Scientist: This site mixes greasy and aromatic side chains with charged ones, spread over helices, strands and loops. How does a binder cover the first kind without stranding the second? The target is a bacterial outer membrane protein beta-barrel domain-containing protein, and we start from a 94-residue minibinder.

Target: MKKLILIFLLFLCYNVYGQSSAAAIKLGIFNPGASDAGFIIGYEGGKYIDENFNFGWSIDWFRKNFVDKTLANSFNEIYGIEESLNELRASTNLYDFPIMMNITAKIPVAPRSKIYATGAVGIDVLIIDYRNFENPENSELKGAFDFSWRIGAGFAYNIGARSELLLEIDYNQSEPSWTYEVDVQPVGKKTFERRYDMSGFMFRAGFRFYY

Starting binder: GLSEEERQEKILDVIKLLLAKFKAQQKKRALQDMYEHITFGLLDHVLKKEPESLRKRVKKIFEDFEKEVEEEGIKDPQIKEFLLIVKAKFKAAD

The predicted pose of the binder on its target:
């Protein structure tokens, strides 16, 4: 019963959203101030008014793993041979998830070729995966978020009636933060803030399909 | 195998390495956070499970690091916060 209802609802959504719709995948490199450059992949969905104007939403996933091999080897010498556990002690994962609304405007410059500008606003969700020192298989997650904006420019090349290849450069602005308290005796609790500069340039290639 | 003296010297060397890496990452906050987190974990281990003689030597390393930060004119608020937390950890262990 519920599976048939879900299938029917998906079919209805397909028919409604199959008109004047666009979807894209973009992937590349993002170099935020708070970390080294890492991999980013994203999905965009939305509508188009004509061939030259799109609006919609996007969600991106950025990942960077940090491992200090020299430190991991030093831990192996001190704590014996559990190499995978000592490598985890010397590592951190950083995940960033921009969730945005966007607008794209294009200008034809040649057959099949358009230049475009894009702008976006939304939120940025940062998650940092720390490892517990005593039990490194255990993750200690910290999360932060901030308002985010992005601007970009790119080149689109039609490879079919409904499809285009994209090359894009963006600047993303975001500075997620969180606070914590430390009991500093005898003064009492003191509040500290961590800010992470997730601002920087993205270089991405992509594919957009109109349907 | 390491002798006990060799093991303790390695712990001291690792703490010095962590502090050097932590200081070096003043702009890369995610990396700085990693080294800070590891340093706190190792310090907590030392304060709970290592002999008093090693604890005193470790305390000296953090005191020397504080002097180094002052002499270099480093004003990074994360390093200042780090030093406050370290002092609190040593005081709580007394």
């Amino acid at each position: 019963m519920k599976k048939l209802i879900l299938i029917f609802l998906l079919f209805l959504c397909y028919n409604v959203y199959g008109q004047s719709s666009a979807a894209a995948i973009k992937l590349g490199i993002f170099n935020p101030g708070a970390s080294d450059a890492g991999f980013i992949i994203g999905y965009e969905g939305g509508k188009y008014i004509d061939e030259n104007f799109n609006f919609g939403w996007s969600i991106d996933w950025f990942r960077k793993n940090f491992v200090d091999k020299t430190l991991a080897n030093s831990f192996n010498e001190i704590y014996g041979i559990e190499e995978s556990l000592n490598e985890l002690r010397a590592s951190t994962n950083l995940y960033d998830f921009p969730i945005m609304m966007n607008i794209t405007a294009k200008i034809p410059v040649a057959p099949r070729s358009k230049i475009y500008a894009t702008g976006a606003v939304g939120i940025d969700v940062l998650i940092i995966d720390y490892r517990n020192f005593e039990n490194p298989e255990n993750s200690e997650l910290k999360g932060a978020f901030d308002f985010s904006w992005r601007i970009g420019a790119g080149f689109a090349y039609n490879i079919g009636a409904r499809s285009e290849l994209l090359l894009e450069i963006d600047y993303n602005q975001s500075e997620p933060s969180w606070t914590y308290e430390v009991d500093v005796q005898p003064v009492g609790k003191k509040t500290f803030e961590r800010r992470y500069d997730m601002s920087g340039f993205m270089f991405r290639a992509g594919f957009r399909f109109y349907y | 195998g390491l002798s006990e003296e060799e093991r303790q010297e390695k712990i001291l060397d690792v703490i010095k390495l962590l502090l050097a890496k932590f200081k070096a990452q003043q702009k890369k906050r995610a990396l700085q956070d990693m080294y800070e987190h590891i340093t706190f974990g190792l310090l907590d281990h030392v304060l709970k499970k290592e002999p008093e003689s090693l604890r005193k030597r470790v305390k000296k390393i953090f005191e020397d690091f504080e002097k180094e930060v002052e002499e270099e004119g480093i004003k990074d608020p994360q390093i200042k916060e780090f030093l406050l937390i370290v002092k609190a950890k040593f005081k709580a262990a007394d």

Colleague: We can follow the substitutions, comparing each trial with the incumbent, the best design so far. All structures and effects on binding are a model's predictions, not measurements.

Scientist: Does Lys21Leu+Lys28Phe+Gly41Met loosen the binder's hold?

Colleague: Yes, the predicted hold weakens. Phe28 settles against the target's Ala34 to Asp36 loop, and Met41 reaches target Asn132 and Phe133. But Leu21 cannot keep lysine's salt bridge to target Asp68, and binder Asp33 loses target Tyr130. The added packing apparently does not compensate.

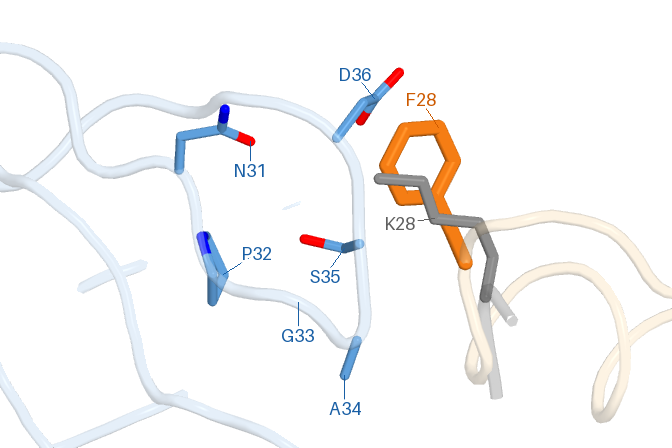
Lys28Phe beside target Asn31 to Asp36, with the old side chain gray, the new one orange and target residues blue. Throughout, dashed lines are the polar contacts of just the one model drawn; only those that persist from model to model count as bonds in the text.

Scientist: Up, down or flat: how does Ile11Met+Leu18Val+Glu36Val affect binding?

Colleague: Down, as modelled. Met11 and Val18 keep their predecessors' partners, target Ile78 and Leu71. Val36 gives up the salt bridge to target Arg194, one plausible cost, and binder His45 loses target Phe133 and Glu134.

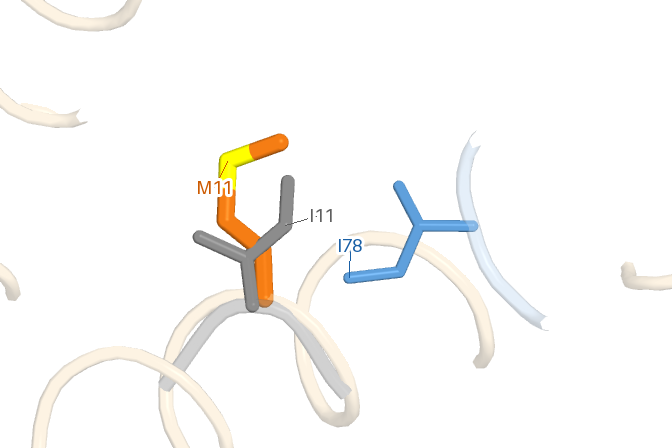
Ile11Met beside target Ile78.

Scientist: Judge Ala30Ile+Asp33Ser+Leu84Ile: does binding drop?

Colleague: No, predicted binding climbs, and this becomes the incumbent. Ile30 keeps alanine's backbone hydrogen bond to target Ala34 while extending to target Leu94, Ile128 and Tyr196, a hydrophobic patch suited to a branched side chain. Ser33 still bonds to target Tyr196 but gives up Tyr130 and Arg194. Ile84 adds target Val184 to its Phe192 contact. Fuller packing may explain the gain, though no substitution is isolated.

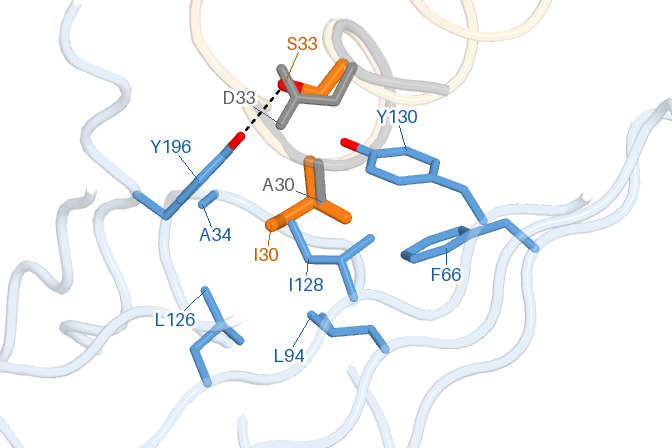
Ala30Ile+Asp33Ser among target Ala34, Phe66, Leu94, Ile128, Tyr130 and Tyr196.

Scientist: Does Val14Thr+Lys27Asn improve or worsen binding?

Colleague: It worsens predicted binding greatly, and the model cannot place the binder reliably. Val14 lies against target Phe75 and Ile78, where threonine's hydroxyl could be unwelcome, while Lys27 only grazes target Gly33 and Ala34. Without a trustworthy pose, the cause stays uncertain.

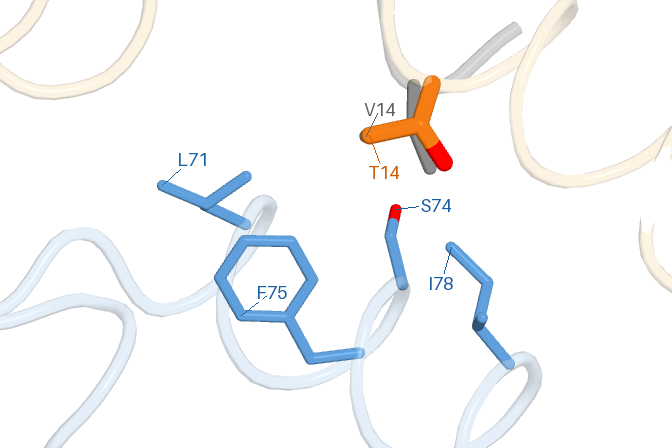
Val14Thr near target Leu71, Ser74, Phe75 and Ile78.

Scientist: Is Val14Thr+Ser33Glu+Ile38Glu affinity-enhancing, affinity-reducing or neutral?

Colleague: Affinity-reducing, in the prediction. Glu33 bonds to target Tyr130 and Tyr196, but Glu38 retains only Leu71 from isoleucine's target partners, losing Phe75 and Ala90. A carboxylate in that greasy patch is probably costly. Thr14 trades target Phe75 for Ser74, so threonine here does not always abolish the pose.

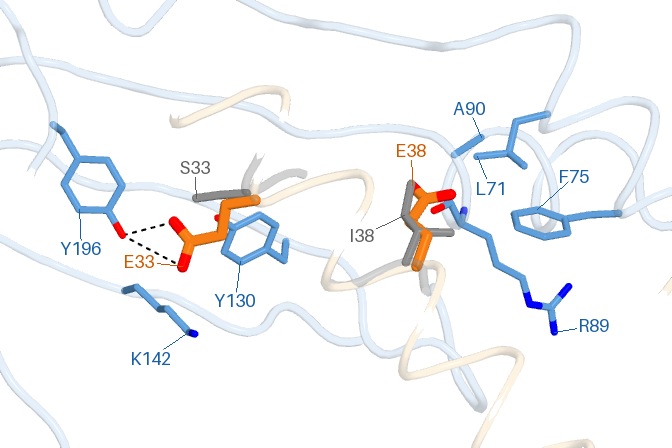
Ile38Glu+Ser33Glu near target Leu71, Phe75, Ala90, Tyr130 and Tyr196.

Scientist: Does Lys21His+Gly41Trp weaken the hold?

Colleague: Yes, the computed hold falls sharply. His21 loses the salt bridge and only brushes target Asp68. Trp41 covers target Asn132 to Glu134, which glycine hardly reaches, but binder Val14 loses target Phe75 and binder Ile38 loses target Ala90. Bulk at 41 may disturb the neighboring fit.

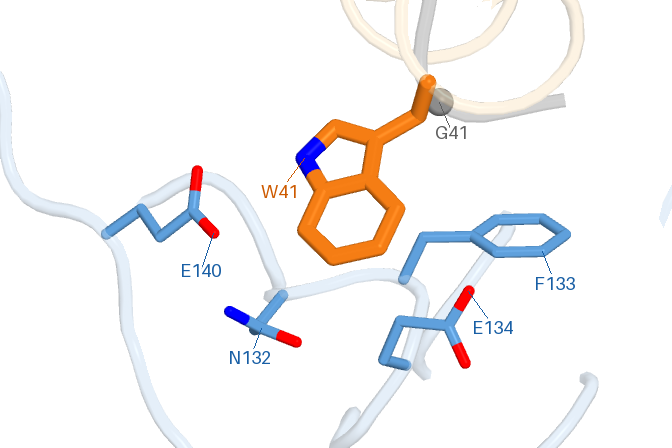
Gly41Trp beside target Asn132, Phe133, Glu134 and Glu140.

Scientist: Up, down or flat for Val14Thr+Lys27Asn+Ala88Tyr?

Colleague: Far down in the prediction, again with no dependable pose. Ala88 only skims target Asp183, and enlarging it to tyrosine does not rescue the other two substitutions. There are no reliable new contacts to interpret.

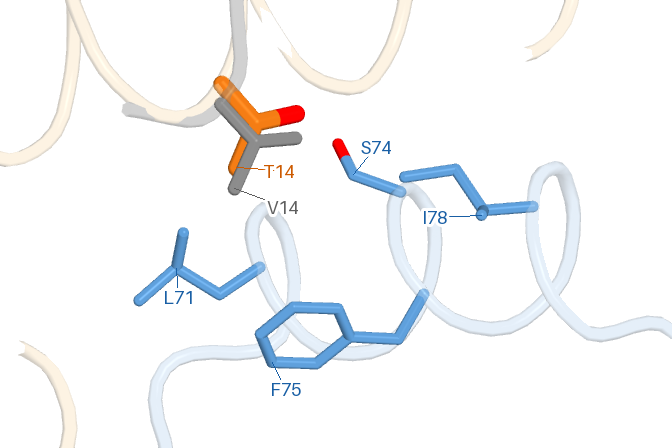
Val14Thr near target Leu71, Ser74, Phe75 and Ile78, with the variant laid onto the earlier design's pose.

Scientist: Does binding drop with Lys21Ala+Ser33Gln+Leu42Trp?

Colleague: No, predicted binding holds about steady, and the incumbent stays. Leu42 touches only target Phe133, whereas Trp42 also reaches Phe75, Ile78 and Tyr79. Gln33 adds a hydrogen bond to target Tyr130. Meanwhile, Ala21 abandons target Asp68, and the binder's first helix loses some packing. Gains and losses may cancel.

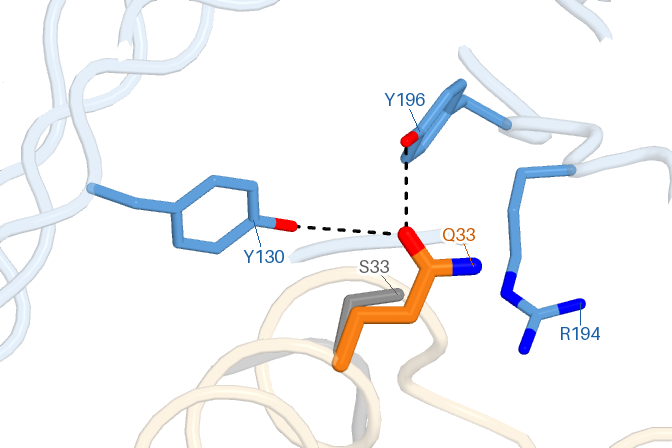
Ser33Gln beside target Tyr130, Arg194 and Tyr196.

Scientist: Is binding better or worse with Arg29Lys+Leu31Gln?

Colleague: Better, as modelled, so both carry forward into a new incumbent. Lys29 preserves arginine's contacts with target Ala34 and Tyr196. Gln31 lies against target Phe66 as leucine does, and its amide adds a hydrogen bond to target Asp36, the likeliest benefit. Binder Ser33 also switches its hydrogen bond from target Tyr196 to Tyr130.

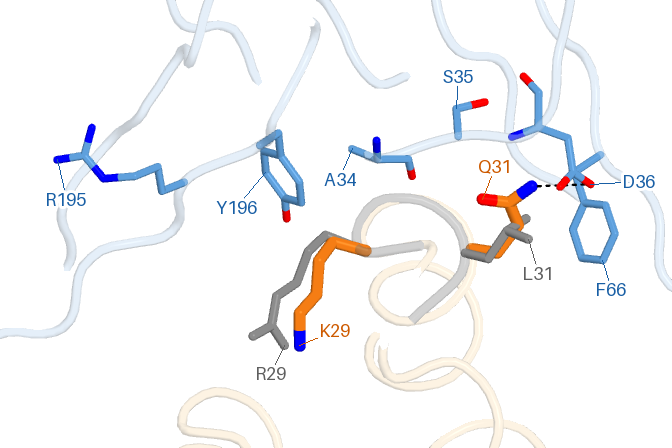
Leu31Gln+Arg29Lys near target Ala34, Asp36, Phe66 and Tyr196.

Scientist: How would you classify the affinity effect of Leu42Phe+Pro77Lys?

Colleague: Roughly neutral in the model, so neither is kept. Phe42 adds target Phe75 and Tyr79 to leucine's Phe133 contact, while Lys77 scarcely reaches target Glu193. Binder Lys49 loses its salt bridge to target Glu134, perhaps offsetting the aromatic packing.

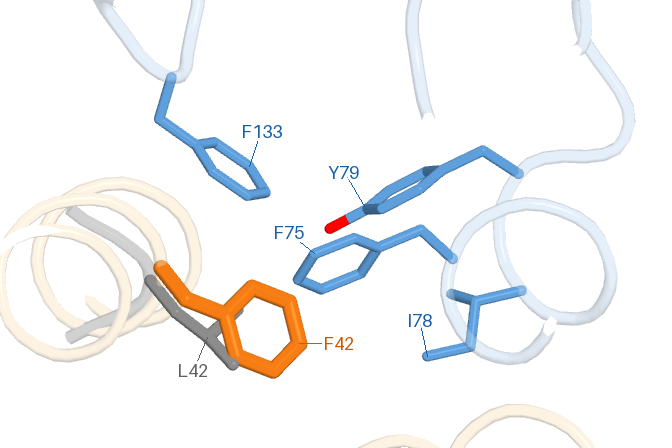
Leu42Phe among target Phe75, Ile78, Tyr79 and Phe133.

Scientist: Does Leu17Tyr+Leu42Phe+Phe90Ile reduce the hold?

Colleague: No, the predicted hold becomes firmer, making this the incumbent. Tyr17 keeps leucine's contact with target Leu71, adds Thr70 and hydrogen-bonds to Asp68, while binder Lys21 releases that aspartate. Phe42 again joins the target's aromatic cluster. Position 90 has no lasting target contact with either side chain. Since Phe42 brings no net gain in the previous trial, Tyr17 is an appealing explanation, but an unproven one.

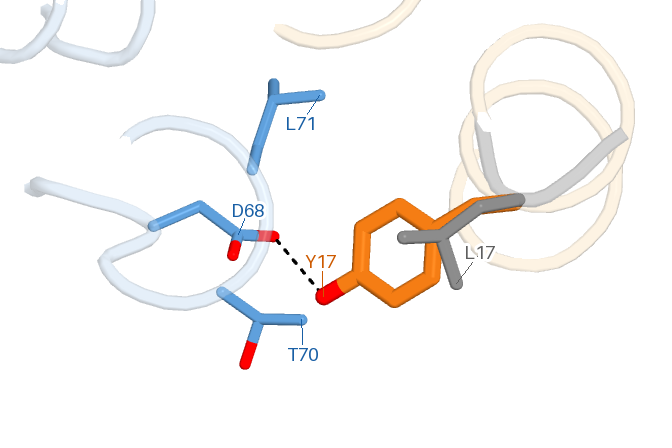
Leu17Tyr beside target Asp68, Thr70 and Leu71.

Scientist: Which way does Met34Phe+Phe42Leu+Gln78Phe move binding?

Colleague: Down, by the model's estimate. Phe34 gains target Asp68, Ala90 and Ser91 but loses methionine's contact with Phe66, and binder Ile38 loses target Ala90. Leu42 relinquishes target Phe75 and Tyr79, while Phe78 adds target Tyr196 to Arg194. A rigid ring at 34 may crowd its neighbors, or the smaller residue at 42 may be responsible.

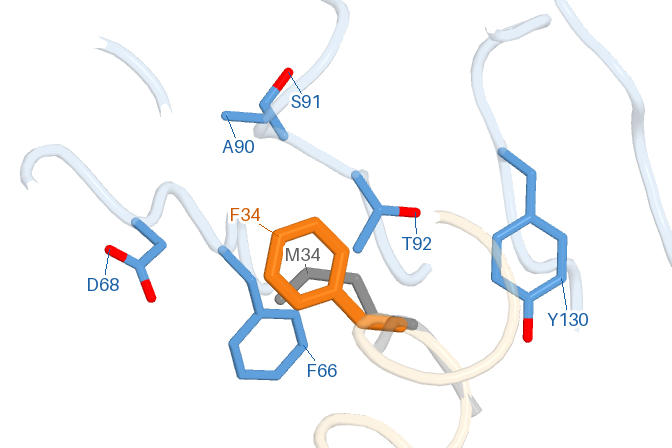
Met34Phe among target Phe66, Asp68, Ala90, Ser91 and Thr92.

Scientist: Judge Leu18Lys+Gln31Arg+Met34Tyr: does binding fall?

Colleague: Yes, predicted binding drops steeply. Arg31 turns the hydrogen bond with target Asp36 into a salt bridge, and Tyr34 bonds to the target backbone at Asp68 and Ala90. However, Lys18 brings a charge beside hydrophobic target Leu71, while binder Val14 and Ile38 lose target Ile78 and Phe75, respectively. The polar gains seem not to repay the disturbed packing.

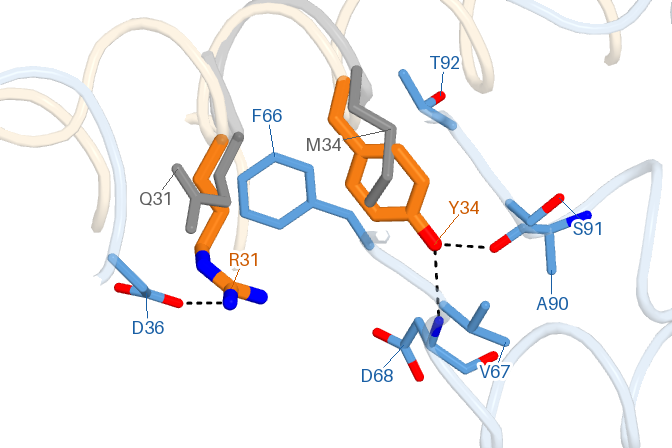
Met34Tyr+Gln31Arg near target Asp36, Phe66, Asp68, Ala90 and Thr92.

Scientist: Does Gln31Phe+Phe42Lys help or hurt binding?

Colleague: It is predicted to hurt badly, and the binder shifts position. Phe31 keeps neither of glutamine's target partners, Asp36 and Phe66. Lys42 leaves the aromatic cluster and only grazes target Asn132. Losing both footholds could explain the movement.

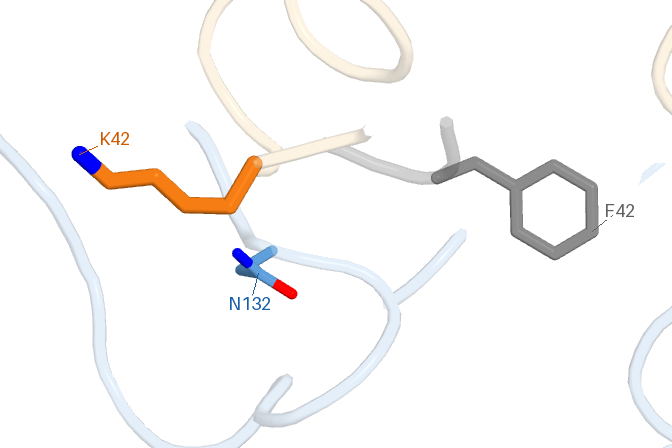
Phe42Lys near target Asn132, with the old binder laid onto the new pose.

Scientist: Would you call Tyr17Glu+His37Leu+Phe42Arg enhancing, reducing or neutral for affinity?

Colleague: Reducing, as computed. Glu17 bonds to target Ser74 but loses Asp68, whose charge should repel it. Leu37 keeps target Tyr130 but cannot make histidine's hydrogen bond to Glu140. Arg42 gains a salt bridge to target Glu134 while surrendering Phe75 and Tyr79, apparently a poor exchange.

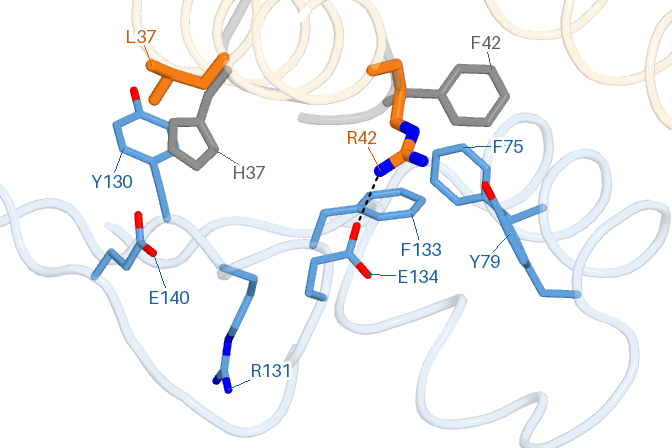
Phe42Arg+His37Leu near target Phe75, Tyr79, Tyr130, Phe133, Glu134 and Glu140.

Scientist: Which design is best overall?

Colleague: The one carrying Leu17Tyr+Arg29Lys+Ala30Ile+Leu31Gln+Asp33Ser+Leu42Phe+Leu84Ile+Phe90Ile. It is predicted to bind far better than the start, with a confidently modelled interface.

Final binder: GLSEEERQEKILDVIKYLLAKFKAQQKKKIQQSMYEHITFGFLDHVLKKEPESLRKRVKKIFEDFEKEVEEEGIKDPQIKEFLIIVKAKIKAAD

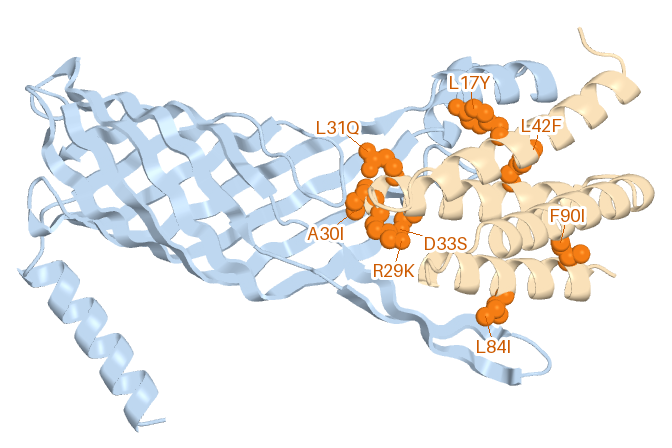
The final complex, with the target pale blue, the binder pale orange and side chains that differ from the start as orange spheres.

Scientist: So what does this target want from a binder?

Colleague: The predictions favor hydrophobic packing bordered by well-placed polar groups, though substitutions always come in combination, so individual preferences are inferences. Binder positions 11, 14, 18 and 38 suit aliphatic side chains against target Leu71, Phe75 and Ile78. Binder Ile30 fills the patch by target Leu94, Ile128 and Tyr196, flexible Met34 lies against target Phe66, and Ile84 and Ile85 cover target Val182, Val184 and Phe192. An aromatic ring at binder position 42 fits among target Phe75, Tyr79 and Phe133.

At the borders, the favored design pairs binder Tyr17 with target Asp68, Gln31 with target Asp36, Ser33 with target Tyr196 and His37 with target Glu140. Binder Glu36 and Glu81 balance target Arg194.

The predictions argue against charges at binder positions 18, 38 and 42, bulk at 41, rings at 34, and Val14Thr, especially with Lys27Asn. An extra salt bridge or hydrogen bond does not appear worth disrupting the hydrophobic fit.